The target is a putative Se/S carrier protein-like domain-containing protein from the Cyanobacteriota/Melainabacteria group.

Target sequence: MGESVLHKDNNTVQMRTILTFPTLHQVLAAEKALRNNEPTKTAARPTPTPPGLGSAICGMSLELLEKENLPKVLECLAKSSLNPAGVHEV

Starting nanobody, numbered sequentially along the chain: QVQLVESGGGLVQAGGTLKLSCAASGSSISNKTMAWYRQAPGKQRELVASIFNDGSTYYADSVKGRFTISKDNAENTLYLRMNSLKPEDTAVYYCKAIDVGIPGGPHYWGQGTQVTVSS

Structure prediction before any mutation:
């Protein structure tokens, strides 16, 4: 008896997209810049920095609610020269 | 005070490979966010790939798995290796640099290098 349909376990679990910053000031400035830009207004939220992603000095990062917004988010932050120190999927 | 000069563009057939270089002078790229953008005729400039200060990377969905961004701090040069090229990759490719942690700091752009992919 064989399977009549191939089922691949398509991993649909969403990876978290985390933007890290050297300082809390930069996290808050980046979050404000995104809120003040209409295409990214609701794109990110502050989140505790996941382990292993960066400096222990700043334990706060921004998390994208949808990874598809990453290009718009990076564009907004670049315009304000608030680029993250790193971008991670976790 | 950073000058960026792209090279390595040219005409290539679909399925081909190119490696773009962006030579930087005036300052080290080791502590900067570096990126490649492209602009096709009649379209807006779009982000292709970034490499951040901590070495993490971003790729646009249209190039993910085909393109690789890297930098060589000793040579002060950013690279984009482009595999499996398609006609829709035809564009002028631009190198960009931004200092991390300097809000309102300057953006640096190269002059661009043409990539043309024929079918």
């Amino acid at each position: 008896m064989g399977e009549s349909v191939l089922h691949k376990d398509n991993n649909t679990v969403q990876m978290r997209t985390i933007l890290t910053f050297p300082t809390l000031h930069q996290v808050l400035a980046a979050e404000k810049a995104l809120r003040n830009n209409e295409p990214t207004k609701t794109a990110a939220r502050p989140t505790p920095t996941p382990p292993g992603l960066g400096s222990a000095i700043c334990g706060m990062s921004l998390e994208l609610l949808e990874k598809e917004n990453l290009p718009k988010v990076l564009e907004c932050l670049a315009k304000s020269s608030l680029n993250p120190a790193g971008v991670h999927e976790v | 005070q950073v000058q960026l000069v792209e090279s390595g563009g040219g005409l290539v057939q679909a399925g081909g490979t190119l490696k773009l270089s962006c030579a930087a002078s005036g300052s080290s790229i080791s502590n900067k966010t570096m990126a490649w953008y492209r602009q096709a005729p009649g379209k807006q400039r779009e982000l292709v790939a970034s490499i951040f200060n901590d070495g993490s990377t971003y790729y646009a969905d249209s190039v993910k798995g085909r393109f690789t961004i890297s930098k060589d701090n000793a040579e002060n040069t950013l690279y984009l290796r482009m595999n499996s090229l398609k006609p829709e990759d035809t564009a002028v490719y631009y190198c960009k640099a931004i200092d991390v942690g300097i809000p309102g700091g300057p953006h640096y752009w190269g002059q661009g290098t043409q990539v043309t992919v024929s079918s």

Nothing here rests on a measurement: every structure and every effect on binding is predicted.

## Thr33Tyr/Ser56Glu

If we introduce Thr33Tyr/Ser56Glu into the nanobody, does predicted binding go down? Yes, it drops sharply. Originally, Thr33 in CDR1 rests against the target's Asn83, and Ser56 in CDR2 hydrogen-bonds to the backbone of the target's Val87. Both replacements are larger and may not fit, but the mutant cannot be placed reliably, so its contacts offer no explanation.

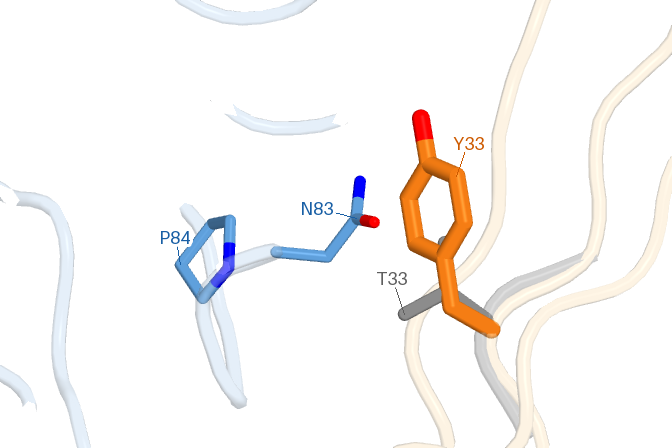
Thr33Tyr laid onto the earlier pose near target Asn83 and Pro84, with the old side chain gray, the new one orange and target residues blue. Throughout, dashed lines are the polar contacts of just the one model drawn; some don't hold up in repeat predictions, and the text doesn't count them.

## Pro103Leu/Gly105Asp

Is the Pro103Leu/Gly105Asp mutant predicted to bind more tightly than the starting design? No, far less tightly. In CDR3, Pro103 lies against the target's Leu82, whereas leucine finds no lasting partner. Asp105 hydrogen-bonds to the target's Asn83 but gives up glycine's backbone bond to Ser81. The nanobody's Thr33 and Ile98 also lose packing, suggesting that the new bonds come at the expense of the surrounding fit.

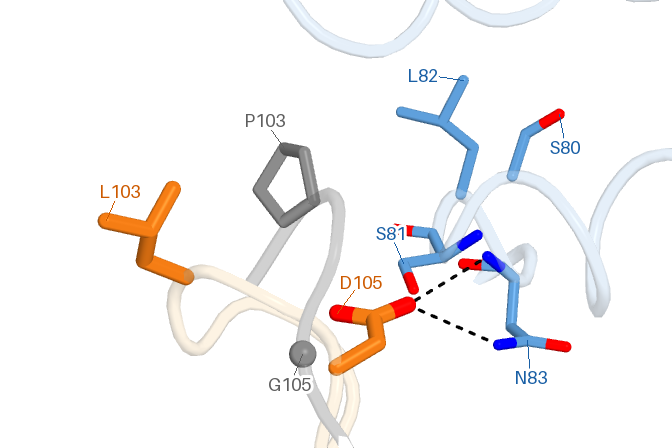
Pro103Leu/Gly105Asp beside target Ser80, Ser81, Leu82 and Asn83.

## Phe52Tyr

Is the effect of Phe52Tyr on predicted affinity positive, negative or null? Strongly negative. Phe52 in CDR2 sits against the target's Leu74, Pro84, Gly86 and Val87. Tyrosine keeps all of these except Leu74. Its polar hydroxyl may shift the ring away from that leucine, though this alone need not account for so large a drop.

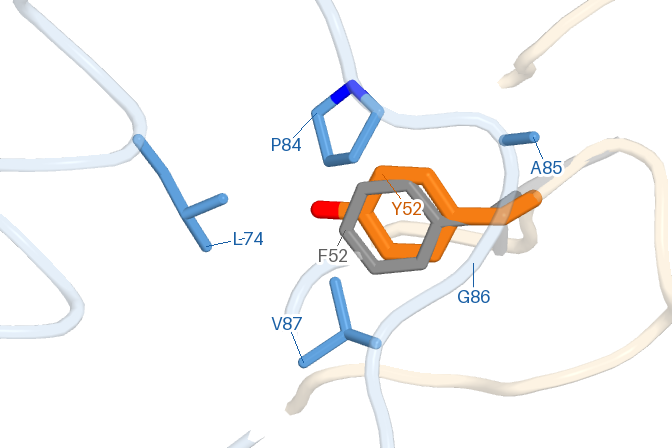
Phe52Tyr with target Leu74 and Pro84 through Val87.

## Asn53Val

Does modelled binding survive Asn53Val intact? Yes, and it improves, making this the best design so far. Before and after, this CDR2 position forms a backbone-to-backbone hydrogen bond with Ala85, in a strand of the target. The unchanged contact doesn't explain the gain. Valine favors extended backbones, so it may help hold the pairing in shape.

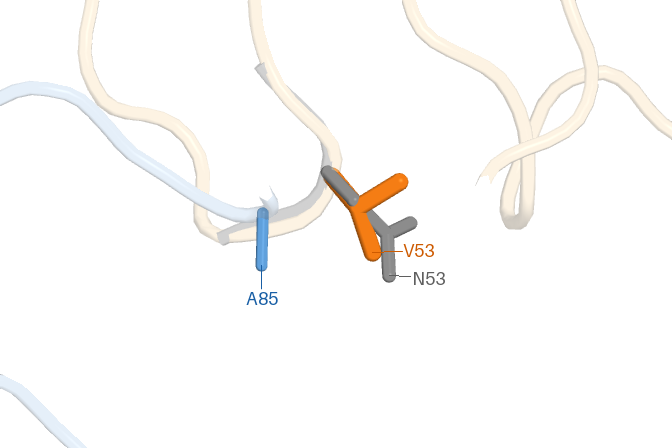
Asn53Val next to target Ala85.

## Thr33Gln/Phe52Pro

With Val53 in place, how does Thr33Gln/Phe52Pro change predicted affinity? It falls steeply, and no dependable complex emerges. The substitutions replace the threonine beside the target's Asn83 and the ring that spans its Leu74 and Val87. Proline cannot cover that surface and may distort the neighboring backbone pairing, though it is not tested alone.

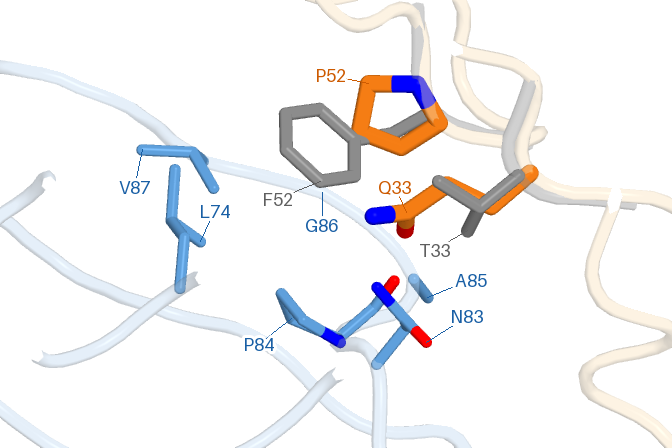
Thr33Gln/Phe52Pro laid onto the earlier pose, with target Leu74 and Asn83 through Val87.

## Thr33Gln/Gly104Asn

If we introduce Thr33Gln/Gly104Asn, does predicted binding go down? Yes, it drops. Gln33 keeps threonine's contact with the target's Asn83 and adds a hydrogen bond, while Asn104 in CDR3 preserves glycine's backbone bond to the target's Ser80. The contacts leave the loss unexplained, and show that an extra hydrogen bond is no guarantee of improvement.

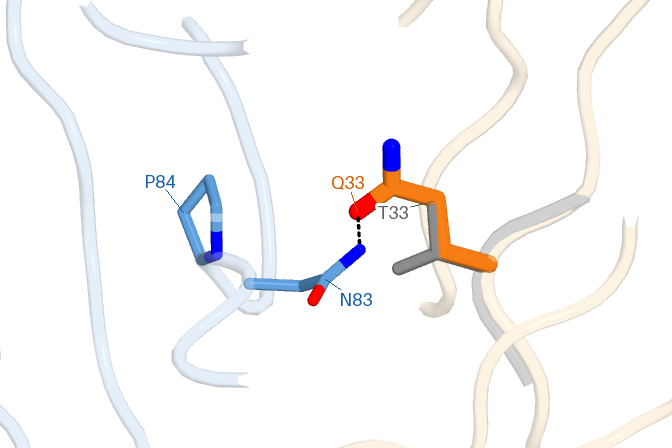
Thr33Gln near target Asn83 and Pro84.

## Gly105Asn

Is the Gly105Asn mutant predicted to bind more tightly than the best design so far? No, much less tightly. Asparagine touches the target's Ser81 but loses glycine's backbone hydrogen bond to it. The nanobody's Ile98 also leaves Ser81, and its His107 loses a bond to the target's Ala78 backbone. A side chain here seems to disturb how CDR3 settles.

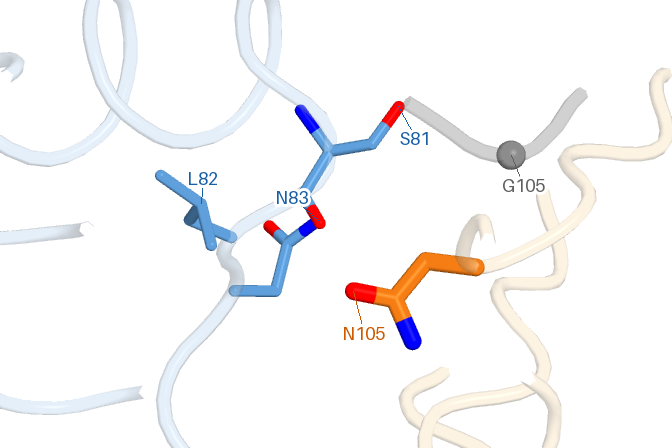
Gly105Asn beside target Ser81, Leu82 and Asn83.

## Thr33Met/Ser56Glu

Is the predicted effect of Thr33Met/Ser56Glu positive, negative or null? Heavily negative, with no trustworthy binding arrangement. As in the Thr33Tyr/Ser56Glu mutant, glutamate replaces the small serine that bonds to the target's Val87 backbone. It cannot normally donate a hydrogen bond as serine does, which makes it a suspect, but the nanobody's position 33 changes both times too.

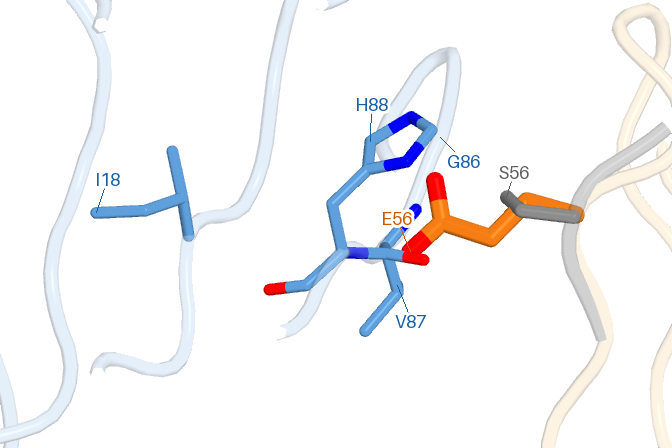
Ser56Glu laid onto the earlier pose near target Ile18, Gly86, Val87 and His88.

## Gly105Thr

Does modelled binding survive Gly105Thr intact? No, it weakens. Threonine retains the backbone bond to the target's Ser81, and the nanobody's His107 gains contact with the target's Ala78. However, Gly104 loses its backbone bond to the target's Ser80, and Ile98 again parts from Ser81. The loop probably needs glycine's small size or flexibility.

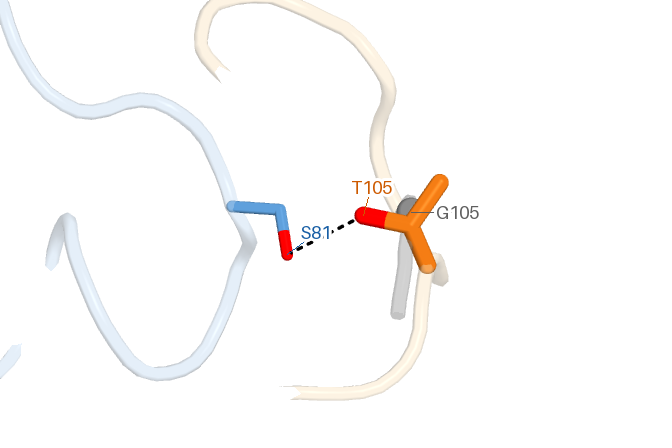
Gly105Thr next to target Ser81.

## Phe52Tyr/Ile98Thr

How does Phe52Tyr/Ile98Thr change predicted affinity? It rises, and both substitutions join Val53 in the best design so far. Tyr52 again holds the target's Pro84, Gly86 and Val87 without Leu74. In CDR3, Thr98 trades isoleucine's packing against the target's Ala78, Ser81 and Asn83 for a hydrogen bond to Asn83. The nanobody's Val53 now nestles against the target's Ala85, while His107 loses its bond to the target's Ala78.

A hydroxyl plausibly suits this polar loop of the target. Yet Ile98Thr is never tested alone, and Tyr52 did badly before Val53 arrived, so the credit belongs to the combination.

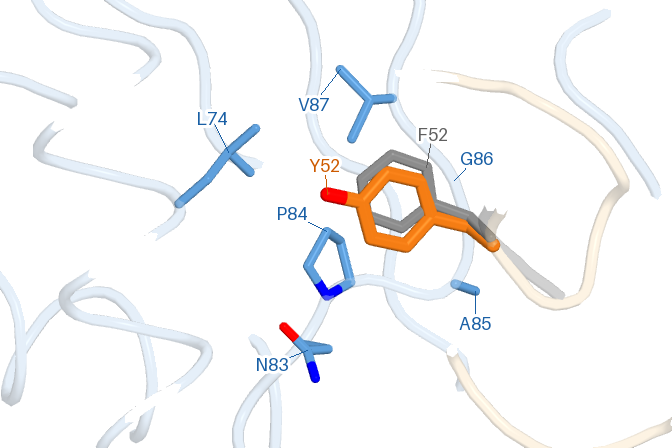
Phe52Tyr with target Leu74 and Asn83 through Val87.

## Tyr52Ile/Asp54Leu

If we introduce Tyr52Ile/Asp54Leu, does predicted binding go down? Yes, drastically, and the mutant has no reliable position on the target. In CDR2, Asp54 normally pairs with the backbone of the target's Ala85 and hydrogen-bonds to its His88. Leucine's side chain cannot make the latter bond, and isoleucine lacks Tyr52's broad ring. Either loss could matter.

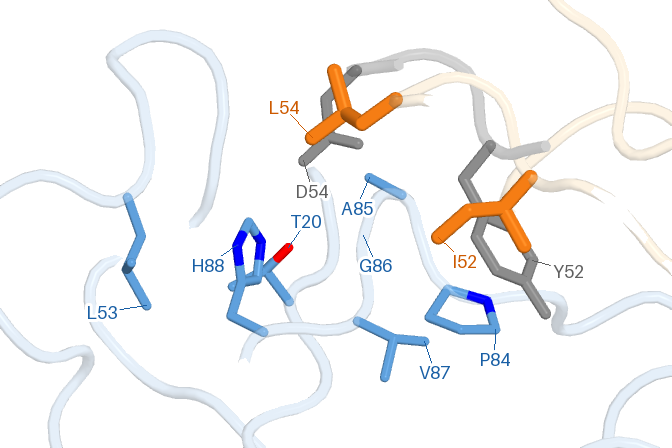
Tyr52Ile/Asp54Leu among target Thr20, Leu53 and Pro84 through His88.

## Ile102Val/Gly105Asn

Is the Ile102Val/Gly105Asn mutant expected to bind more tightly than the best design so far? No, less tightly. Ile102 in CDR3 only grazes the target's Ser81, and valine merely brushes Ser81 and Gln26. Asn105 keeps the backbone bond to Ser81 this time. The contacts reveal little, though the result fits a preference for Gly105.

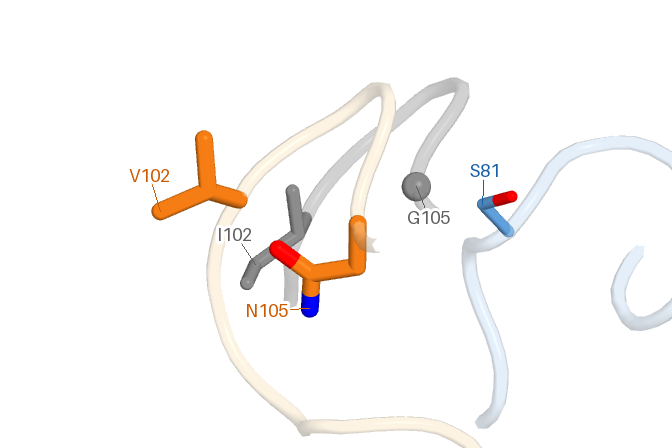
Ile102Val/Gly105Asn near target Ser81.

## Gly101Ser/His107Ala

Is the predicted effect of Gly101Ser/His107Ala positive, negative or null? Positive, and this becomes the best design so far. Gly101 hardly reaches the target's Gln26, and serine has no persistent contact. Ala107 gives up histidine's packing against the target's Lys79 and its hydrogen bond to Ser81, which alanine just skims.

Meanwhile, the nanobody's Pro103 moves from the target's Leu82 to Gln26, and Gly104 gains a backbone bond with the target's Ser81. The benefit may come from CDR3 reseating itself, with neither substitution isolated as the cause.

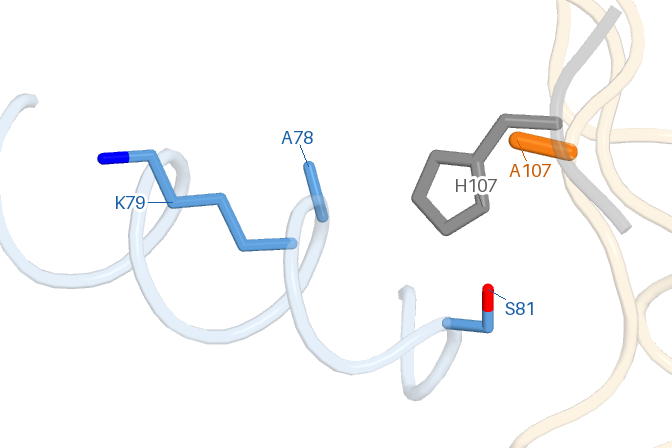
His107Ala beside target Ala78, Lys79 and Ser81.

## Thr98Ser/Val100Pro

Does modelled binding survive Thr98Ser/Val100Pro intact? No, it weakens. Ser98 keeps the hydrogen bond to the target's Asn83. Pro100 in CDR3 keeps the backbone bond to the target's Gln26 but loses valine's contact with Pro22, and the nanobody's Tyr58 slips off the target's Pro71. With the hydrogen bonds preserved, lost nonpolar packing is a plausible cause.

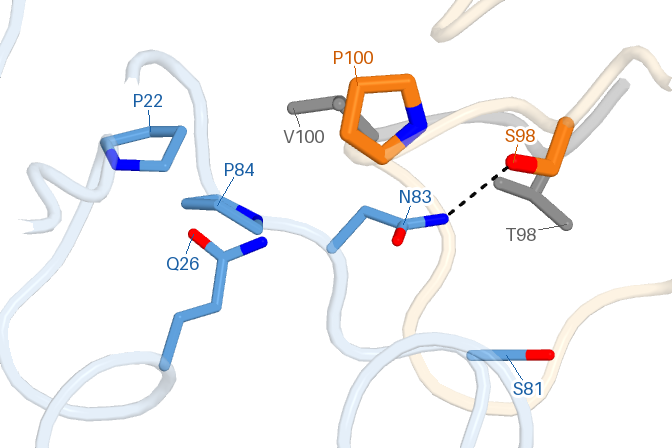
Thr98Ser/Val100Pro with target Pro22, Gln26, Ser81, Asn83 and Pro84.

## Asp54Tyr/Tyr58Ile

How does Asp54Tyr/Tyr58Ile change predicted affinity? It falls a long way, leaving no credible complex to inspect. Before the change, Asp54 bonds to the target's Ala85 and His88, and Tyr58 in CDR2 covers Leu70, Pro71 and Leu74 on a target helix. Tyrosine may crowd the first site, and isoleucine may be too short for the second.

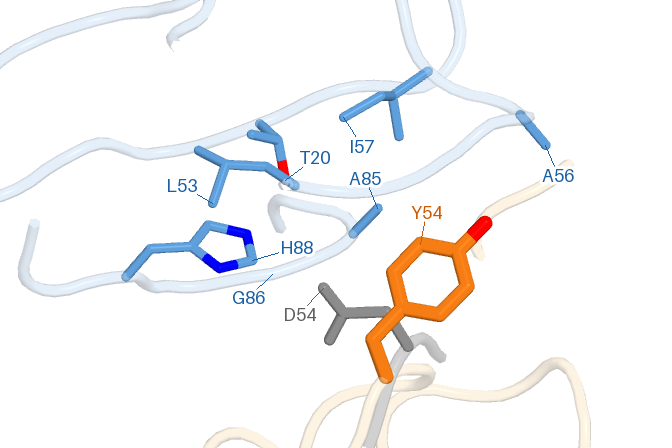
Asp54Tyr near target Thr20, Leu53, Ala85, Gly86 and His88.

## Thr98Asn

If we introduce Thr98Asn, does predicted binding go down? No, it holds about steady, and the best design so far keeps its threonine. Asparagine hydrogen-bonds to the target's Ser81 instead of Asn83, apparently exchanging one polar contact for a comparable one.

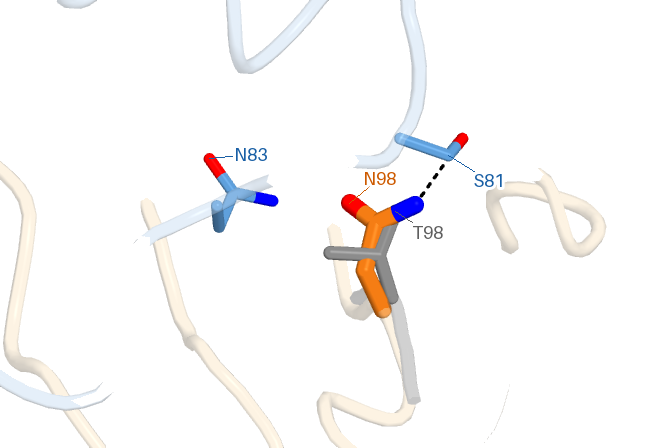
Thr98Asn with target Ser81 and Asn83.

## What the target wants

The overall best design carries Phe52Tyr/Asn53Val/Ile98Thr/Gly101Ser/His107Ala. It has a confidently modelled interface and is predicted to bind far better than the starting nanobody.

Final sequence: QVQLVESGGGLVQAGGTLKLSCAASGSSISNKTMAWYRQAPGKQRELVASIYVDGSTYYADSVKGRFTISKDNAENTLYLRMNSLKPEDTAVYYCKATDVSIPGGPAYWGQGTQVTVSS

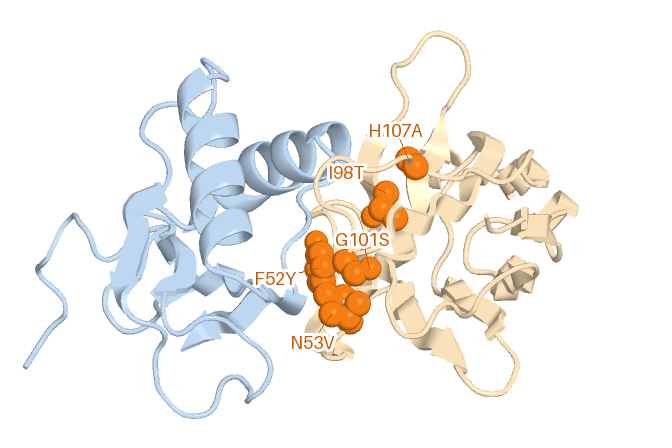
The final complex, with the target pale blue, the nanobody pale orange and the side chains that differ from the start as orange spheres.

In CDR2, the predictions favor backbone pairing with the target's Ala85, with valine at nanobody position 53. Around that pairing, the best design has an aromatic ring at 52 over the target's Pro84, Gly86 and Val87, aspartate at 54 for His88, serine at 56 for the Val87 backbone, and tyrosine at 58 on the hydrophobic helix. Tyr52 is favored only alongside Val53 and Thr98.

In CDR3, they favor a small polar residue at 98 near the target's Ser81 and Asn83, valine at 100 against Pro22, and glycines at 104 and 105 for backbone bonds to Ser81. Ser101 and Ala107 are favored as a pair.

The clearest thing to avoid is a side chain at nanobody position 105. Mutants that enlarge Thr33 or Ser56, remove the ring at 52 or 58, or replace Asp54 are also predicted to bind worse, although each of those substitutions comes with a partner that may share the blame.